Shaping a nanobody against a DUF4440 protein

The surface covered by this nanobody is made largely of the target's strands, where aromatic and aliphatic side chains lie among a few polar and charged ones. The target is a DUF4440 domain-containing protein from Panagrolaimus, possibly a single domain of it. Every structure and effect described here comes from a computer model of the interface, not from measurement.

Target sequence: MKYFVAKDAKGLTSLYHPDAVLIHQGKWCVYGTDEILKKNEEIVNMTWDFDLEEVSTEGTGDGKFVIHKSNFTGKSDPNKKGWFAQIYMKGDDGKFLIVHDIFNM

Starting nanobody: QVQLQESGGGLVQAGGSLRLSCAASGRIPSIDAMGWYRQAPGKERELVATINFDGDPNYADSVRGRFTIARDNAKNTVYLQMNSLNPEDTAVYYCNAEIQYGFMGYSYDYWGQGTQVTVSS

Predicted starting complex, target first:
């Protein structure tokens, strides 16, 4: 929660590859860190009250991609729930960045 | 799934040293931070030391100057060198890995099973 608590949208955006996409399934999709930063500026100013449950985190055989999937549920309202799935790609420095991020709520 | 495997605990005389190791296994993205926490009988779990991906450490005041944390990003492994141990360091030591998944600023903390460190007088 480091970037969220500090209201640091740039820090949160730094987890994304420059060519990443961020998708709210059925609602909108944005490409690239400039547009993702605009979304993250909205996100860091929200109050979030969810519990998260990891579904899976699995890598590809070549070690270059990781797929992470999780569910979330409202702490005070269990009918507020959704999921997210992310694809990470390993850069030349060994650090993974998000190239594809999709959620539904 | 991420799993943390700790080693290096045991019984040691006051003034002695131990080196703890913890490897994170699984096909996982970059671990933002790794660290060590400890819990003595009847006390709450407390921070001992953390180290971020870039190698910047942070220590609890009670261990500063005696303990050294280091990590090997290629092996997803964190180490805790514990010198000048005293009986107050007796506790179960837990490895922690924090992975930030970027979704709305949330991160996951993964914990090892713990390794016992006992310092006798």

Residues are numbered sequentially along each chain, without an antibody numbering scheme. At the start, the binder's CDR1 loop lies against target V66, Y88 and F96, CDR2 meets target K95, and CDR3 covers a broad patch including target W48, F50, L52 and F84. Each mutant is made from, and compared with, the best design so far, called the reference.

Mutant 1 changes I to Y at position 28, in CDR1. What this does, basically, is boost predicted binding. Both side chains only graze target T57 and V66, and a few contacts elsewhere disappear, so the contacts do not explain the gain. This mutant becomes the reference.

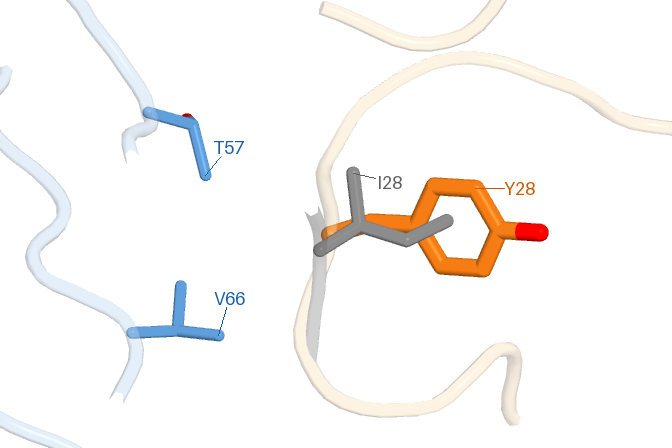
I to Y at position 28 is shown near target T57 and V66, with the old side chain gray, the new one orange and target residues blue. Here and below, any dashes link polar atoms that lie close in one sampled model; the discussion ignores those that don't recur across predictions.

Mutant 2 changes S to L at position 30, G to E at 105 and Y to R at 110. It is predicted to bind far less strongly, and cannot be placed reliably on the target. In the reference, these three positions hydrogen-bond to target F96, A6 and E54, respectively. Binder G105 pairs backbone to backbone, a close approach that may leave little room for a side chain, but any of the changes could be responsible. None is kept.

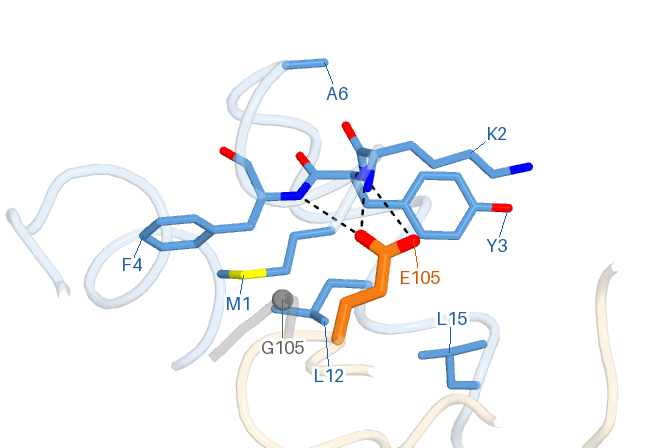
G to E at position 105 is shown with target F4, A6, L12 and L15.

Mutant 3 changes Y to T at position 28, Y to R at 101 and G to K at 105. When these are introduced, the predicted complex is much weaker, with no dependable arrangement. Binder Y101, in CDR3, normally rests against target H68 and Y88, and a flexible, charged arginine may be a poor substitute among those rings. Its effect cannot be separated from the others, and the reference stands.

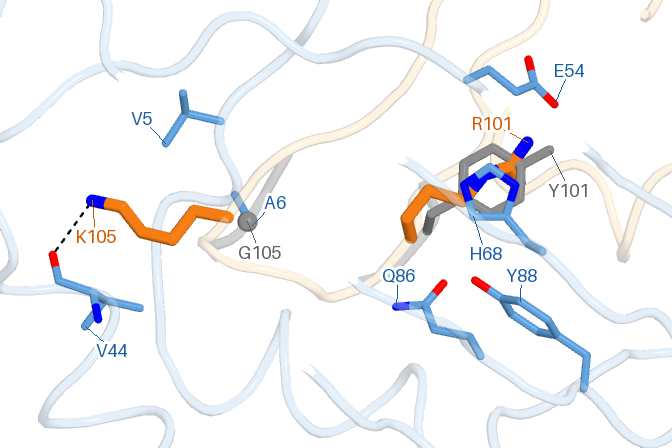
Y to R at position 101 and G to K at 105 appear with target A6, H68, Q86 and Y88.

Mutant 4 changes P to V at position 29, Y to H at 101 and G to L at 105. Their effect is to reduce predicted binding sharply, leaving the binder's placement uncertain. In the reference, binder P29 lies against target Y88 and F96, so this set may disturb a CDR1 contact and two CDR3 contact points together. It is discarded.

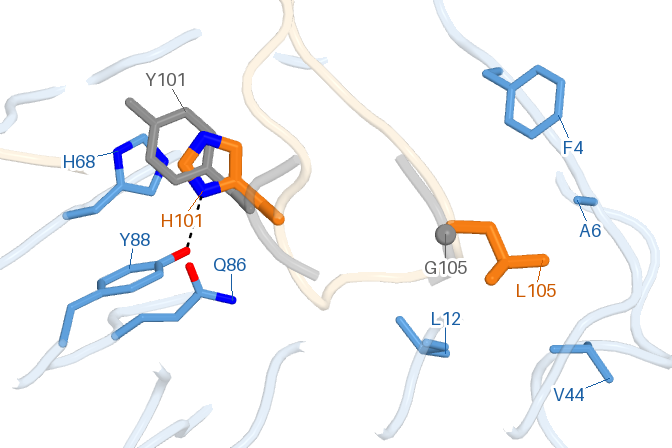
Y to H at position 101 and G to L at 105 appear with target A6, H68 and Y88.

Mutant 5 changes P to D at position 29, S to G at 30 and G to D at 105. It is expected to bind much more weakly, and no trustworthy complex emerges. Aspartate would bring charge to the aromatic site of binder P29, while glycine could loosen CDR1. Binder G105 is again replaced only in company, so its role remains an inference. The reference is retained.

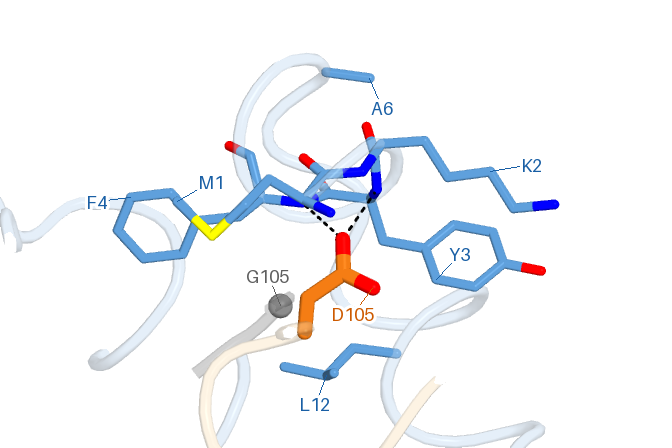
G to D at position 105 is shown with target Y3, F4, A6 and L12.

Mutant 6 changes P to M at position 29, G to I at 102 and F to M at 103. With these in place, the modelled complex is far weaker and its geometry unresolved. Binder G102 normally skims target L12, L15, Y16 and Q86, where isoleucine might be crowded. Binder F103 sits among target F72, F84 and F103, which may suit a ring better than methionine. All three changes are dropped.

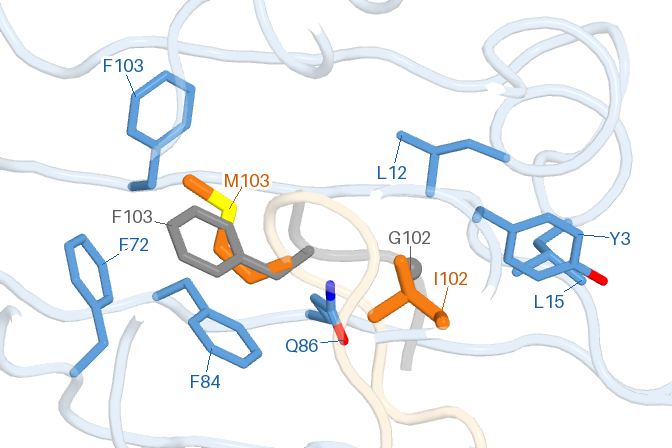
G to I at position 102 and F to M at 103 appear with target L12, L15, F72, F84 and F103.

Mutant 7 changes Y to H at position 110. What this does is reduce predicted binding. The tyrosine hydrogen-bonds to target E54, whereas histidine hardly reaches it, suggesting that the shorter side chain cannot bridge the gap. Tyrosine stays.

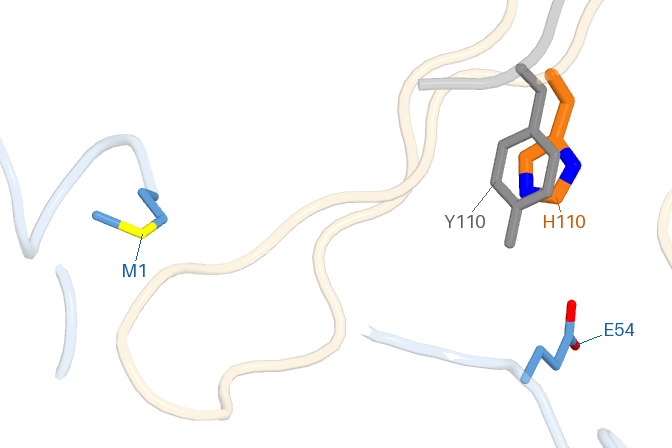
Y to H at position 110 is shown with target M1 and E54.

Mutant 8 changes Y to I at position 28, Y to F at 101 and Y to G at 106. It is predicted to bind less strongly. The binder shifts, although its F101 keeps the contacts that tyrosine made. Glycine at 106 gives up packing against target Y3, V5, F50 and L52, along with a hydrogen bond to the F50 backbone. That loss and the reversal at position 28 are both plausible causes, and the mutant is set aside.

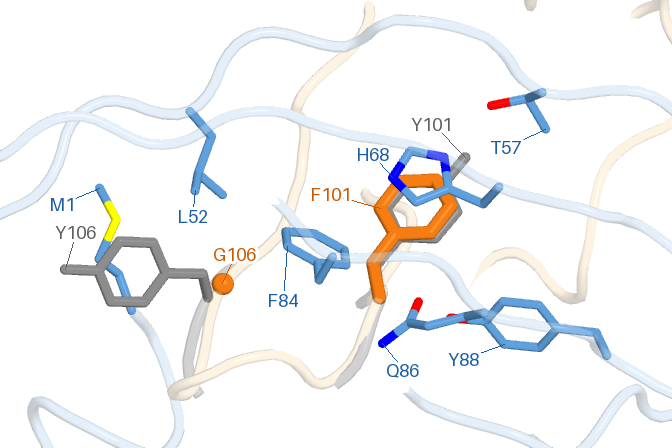
Y to F at position 101 and Y to G at 106 appear with target L52, H68, F84 and Y88.

Mutant 9 changes E to Q at position 98. When this is introduced, the predicted complex is about as tight as before. The glutamate only brushes target F4 and the glutamine has no lasting contact, so the charge seems to matter little here. The reference keeps glutamate.

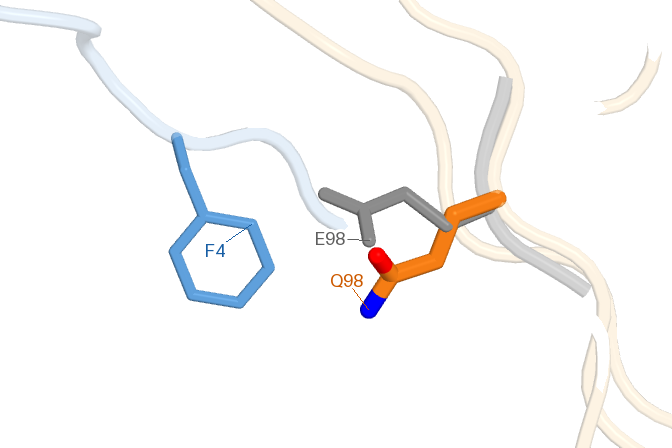
E to Q at position 98 is shown beside target F4.

Mutant 10 changes S to R at position 30, Y to H at 106 and D to Q at 109. Together they leave predicted binding basically as it was. Hydrogen bonds to the backbones of target F96, F50, K2 and E54 disappear. However, histidine still covers target F50 and L52, and binder M104 gains packing against target W48 and F103, which may compensate. The reference is unchanged.

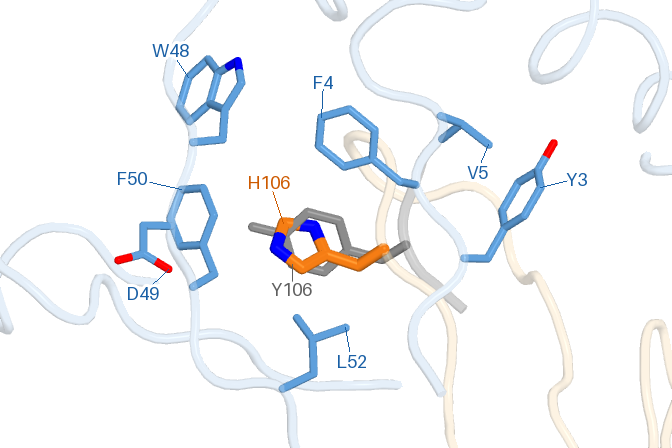
Y to H at position 106 is shown with target Y3, V5, F50 and L52.

Mutant 11 changes R to E at position 27. It is expected to bind more strongly. Arginine lies against target T57 and E58, while glutamate keeps the E58 contact and adds a hydrogen bond to the backbone of target G59. Charge alone would argue against an acid beside E58, so the new bond is the likelier explanation. This mutant becomes the reference.

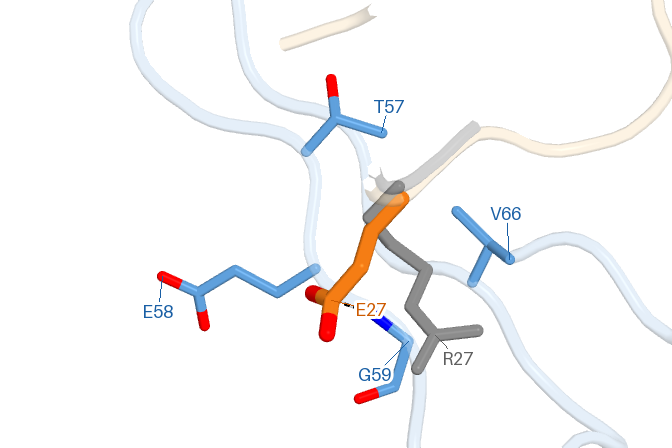
R to E at position 27 is shown with target T57, E58 and G59.

Mutant 12 changes S to E at position 30, Y to L at 106 and D to W at 109. With these introduced, the computed complex is weaker. Binder E30 adds packing against target K95 and F96. Leucine touches target F4 and L52 but lacks tyrosine's hydrogen bonds to the W48 and F50 backbones, and tryptophan meets target Y3 while the backbone pairing with K2 is lost. The losses apparently outweigh the gains, and nothing is carried forward.

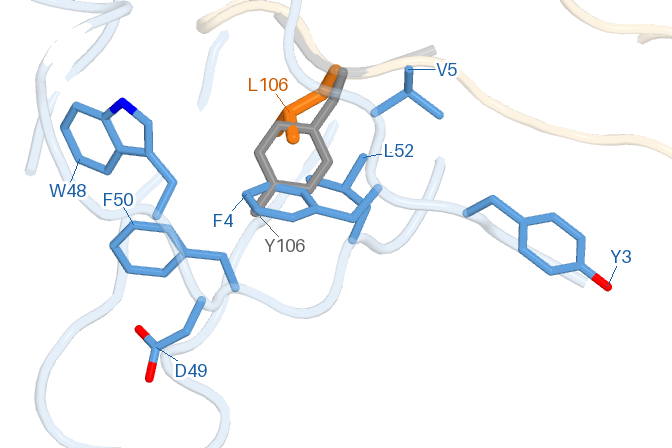
Y to L at position 106 is shown with target F4, W48, F50 and L52.

Mutant 13 changes S to E at position 30, Y to L at 106 and Y to E at 108. What these do is boost predicted binding. The binder shifts, and its L106 now nestles among target F50, L52, F72 and F84, a good setting for a nonpolar side chain. Binder E30 keeps the bond to target F96. Binder E108 retains only the contact with target L52, and binder E27 loses its bond to target G59.

This mutant shares two changes with mutant 12, so the difference lies at positions 108 and 109. Perhaps removing the ring at 108 lets the loop settle differently. All three changes enter the reference.

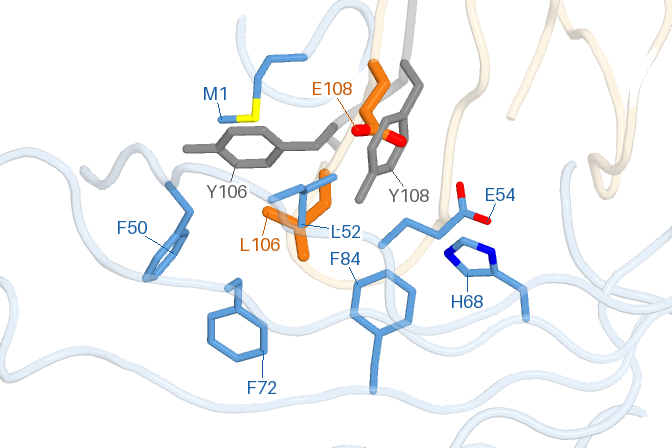
Y to L at position 106 and Y to E at 108 appear with target F50, L52, F72 and F84.

Mutant 14 changes D to W at position 109. It is predicted to bind far less strongly, and has no reliable position on the target. The aspartate makes no persistent target contact in the reference, so lost contacts at this site offer no explanation. The large ring may not fit this version of the loop. The change is not kept.

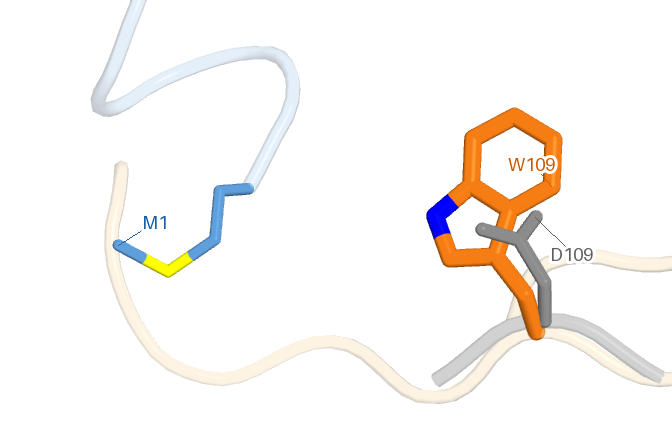
D to W at position 109 is shown near target M1, with the mutant laid onto the reference's pose.

Mutant 15 changes Y to K at position 28. When this is introduced, the predicted complex is much weaker. Lysine grazes target T57 and V66 just as tyrosine does, although binder M104 loses a backbone hydrogen bond to target W48. These contacts hardly account for so large an effect, and an influence on loop shape is only a possibility. Tyrosine stays.

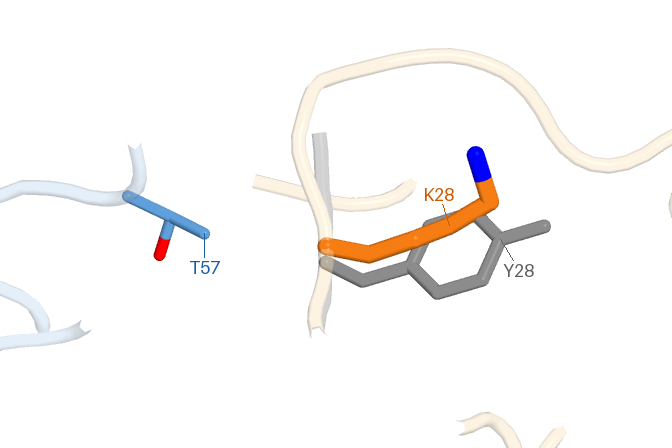
Y to K at position 28 is shown beside target T57.

Mutant 16 changes Y to E at position 28, D to E at 32 and Y to H at 101. These greatly reduce predicted binding, and no credible arrangement results. In the reference, binder D32 forms a salt bridge with target K2 and a hydrogen bond to Y3, while binder Y101 lies against target L52, H68 and F84. Disturbing either site, or the sensitive position 28, could be responsible. The reference stands.

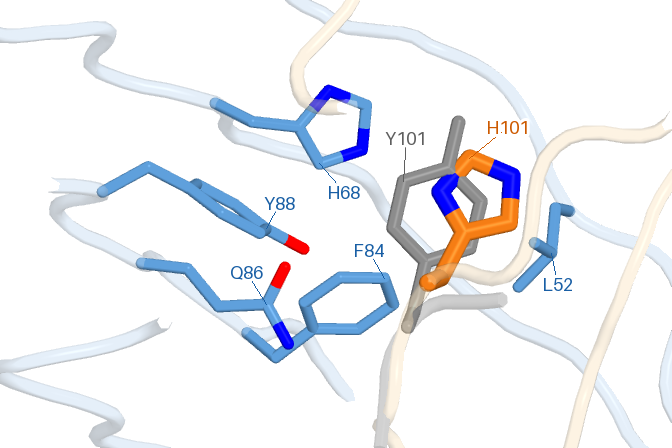
Y to H at position 101 is shown with target L52, H68 and F84.

Mutant 17 changes Y to N at position 101. It is expected to bind much less strongly, and its placement is again uncertain. This time the position is tested alone. Small, polar asparagine presumably cannot fill the space that the ring occupies between target L52, H68 and F84. Tyrosine is retained.

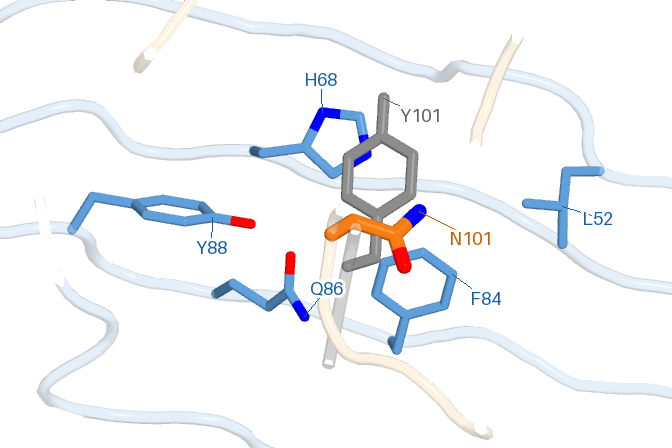
Y to N at position 101 is shown with target L52, H68, F84 and Q86.

Mutant 18 changes F to M at position 53, in CDR2. With methionine there, the modelled complex is weaker. Both residues lie against target K95, but a flat ring may support the lysine's hydrocarbon stem better. Elsewhere, binder D32 loses its bond to target Y3, and binder E108 its contact with target L52. Phenylalanine stays.

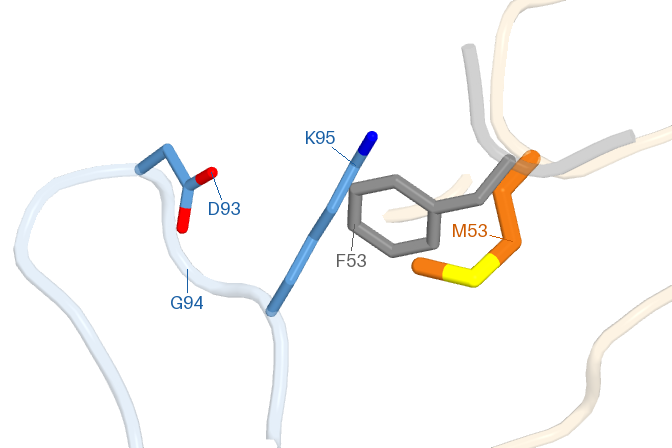
F to M at position 53 is shown with target D93, G94 and K95.

Mutant 19 changes D to Q at position 32, S to G at 107 and D to W at 109. What they do together is boost predicted binding. Binder Q32 trades the bonds to target K2 and Y3 for packing against L15. Position 107 gives up a bond to target M1, and binder G105, G107 and W109 now pair backbone to backbone with target A6, F4 and K2, respectively, much like neighboring strands in a sheet. The tryptophan also rests against target F4.

Since the same tryptophan alone is strongly disfavored in mutant 14, one or both companion changes appear to accommodate it, perhaps through the flexibility of glycine. All three changes are kept.

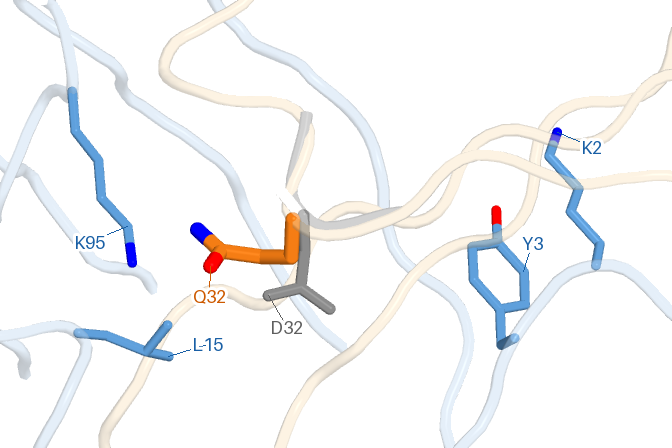
D to Q at position 32 is shown with target K2, Y3 and L15.

Mutant 19 is the best design overall, with a confidently modelled interface and far stronger predicted binding than the starting nanobody. It differs from the start by carrying E27, Y28, E30, Q32, L106, G107, E108 and W109.

Final nanobody: QVQLQESGGGLVQAGGSLRLSCAASGEYPEIQAMGWYRQAPGKERELVATINFDGDPNYADSVRGRFTIARDNAKNTVYLQMNSLNPEDTAVYYCNAEIQYGFMGLGEWYWGQGTQVTVSS

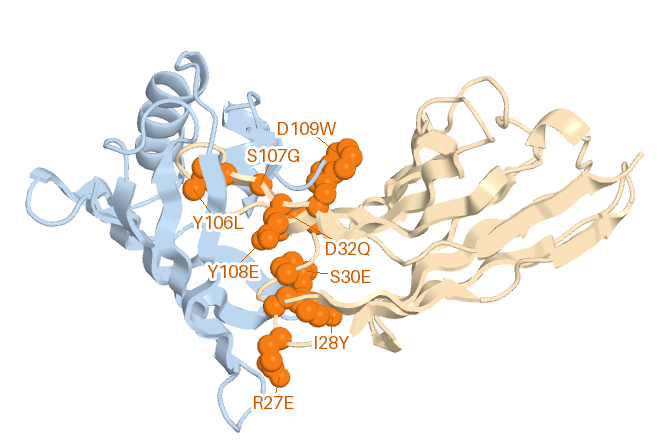
The whole final complex is shown with the target pale blue, the binder pale orange and the side chains that differ from the start as orange spheres.

Against this target, the predictions favor a CDR3 that combines hydrophobic packing with backbone hydrogen bonds. Binder position 101 suits a large aromatic ring against target L52, H68 and F84. Binder F103 reaches target L22, W28 and I43, while binder M104 and L106 supply nonpolar bulk around target W48 and F72. Glycines at 105 and 107 accompany close pairing with the target's N-terminal segment, and tryptophan at 109 is favored only alongside Q32 and G107. Around this core, single changes support glutamate at binder position 27, tyrosine at 28 and 110, and phenylalanine at 53, although the hydrogen bonds seen earlier at 27 and 110 are absent from the final model.

The predictions argue against asparagine at 101 and lysine at 28. Less certainly, because these changes occur only in combinations, they also argue against histidine or arginine at 101, replacing P29 or G105, and stripping the side chain from position 106.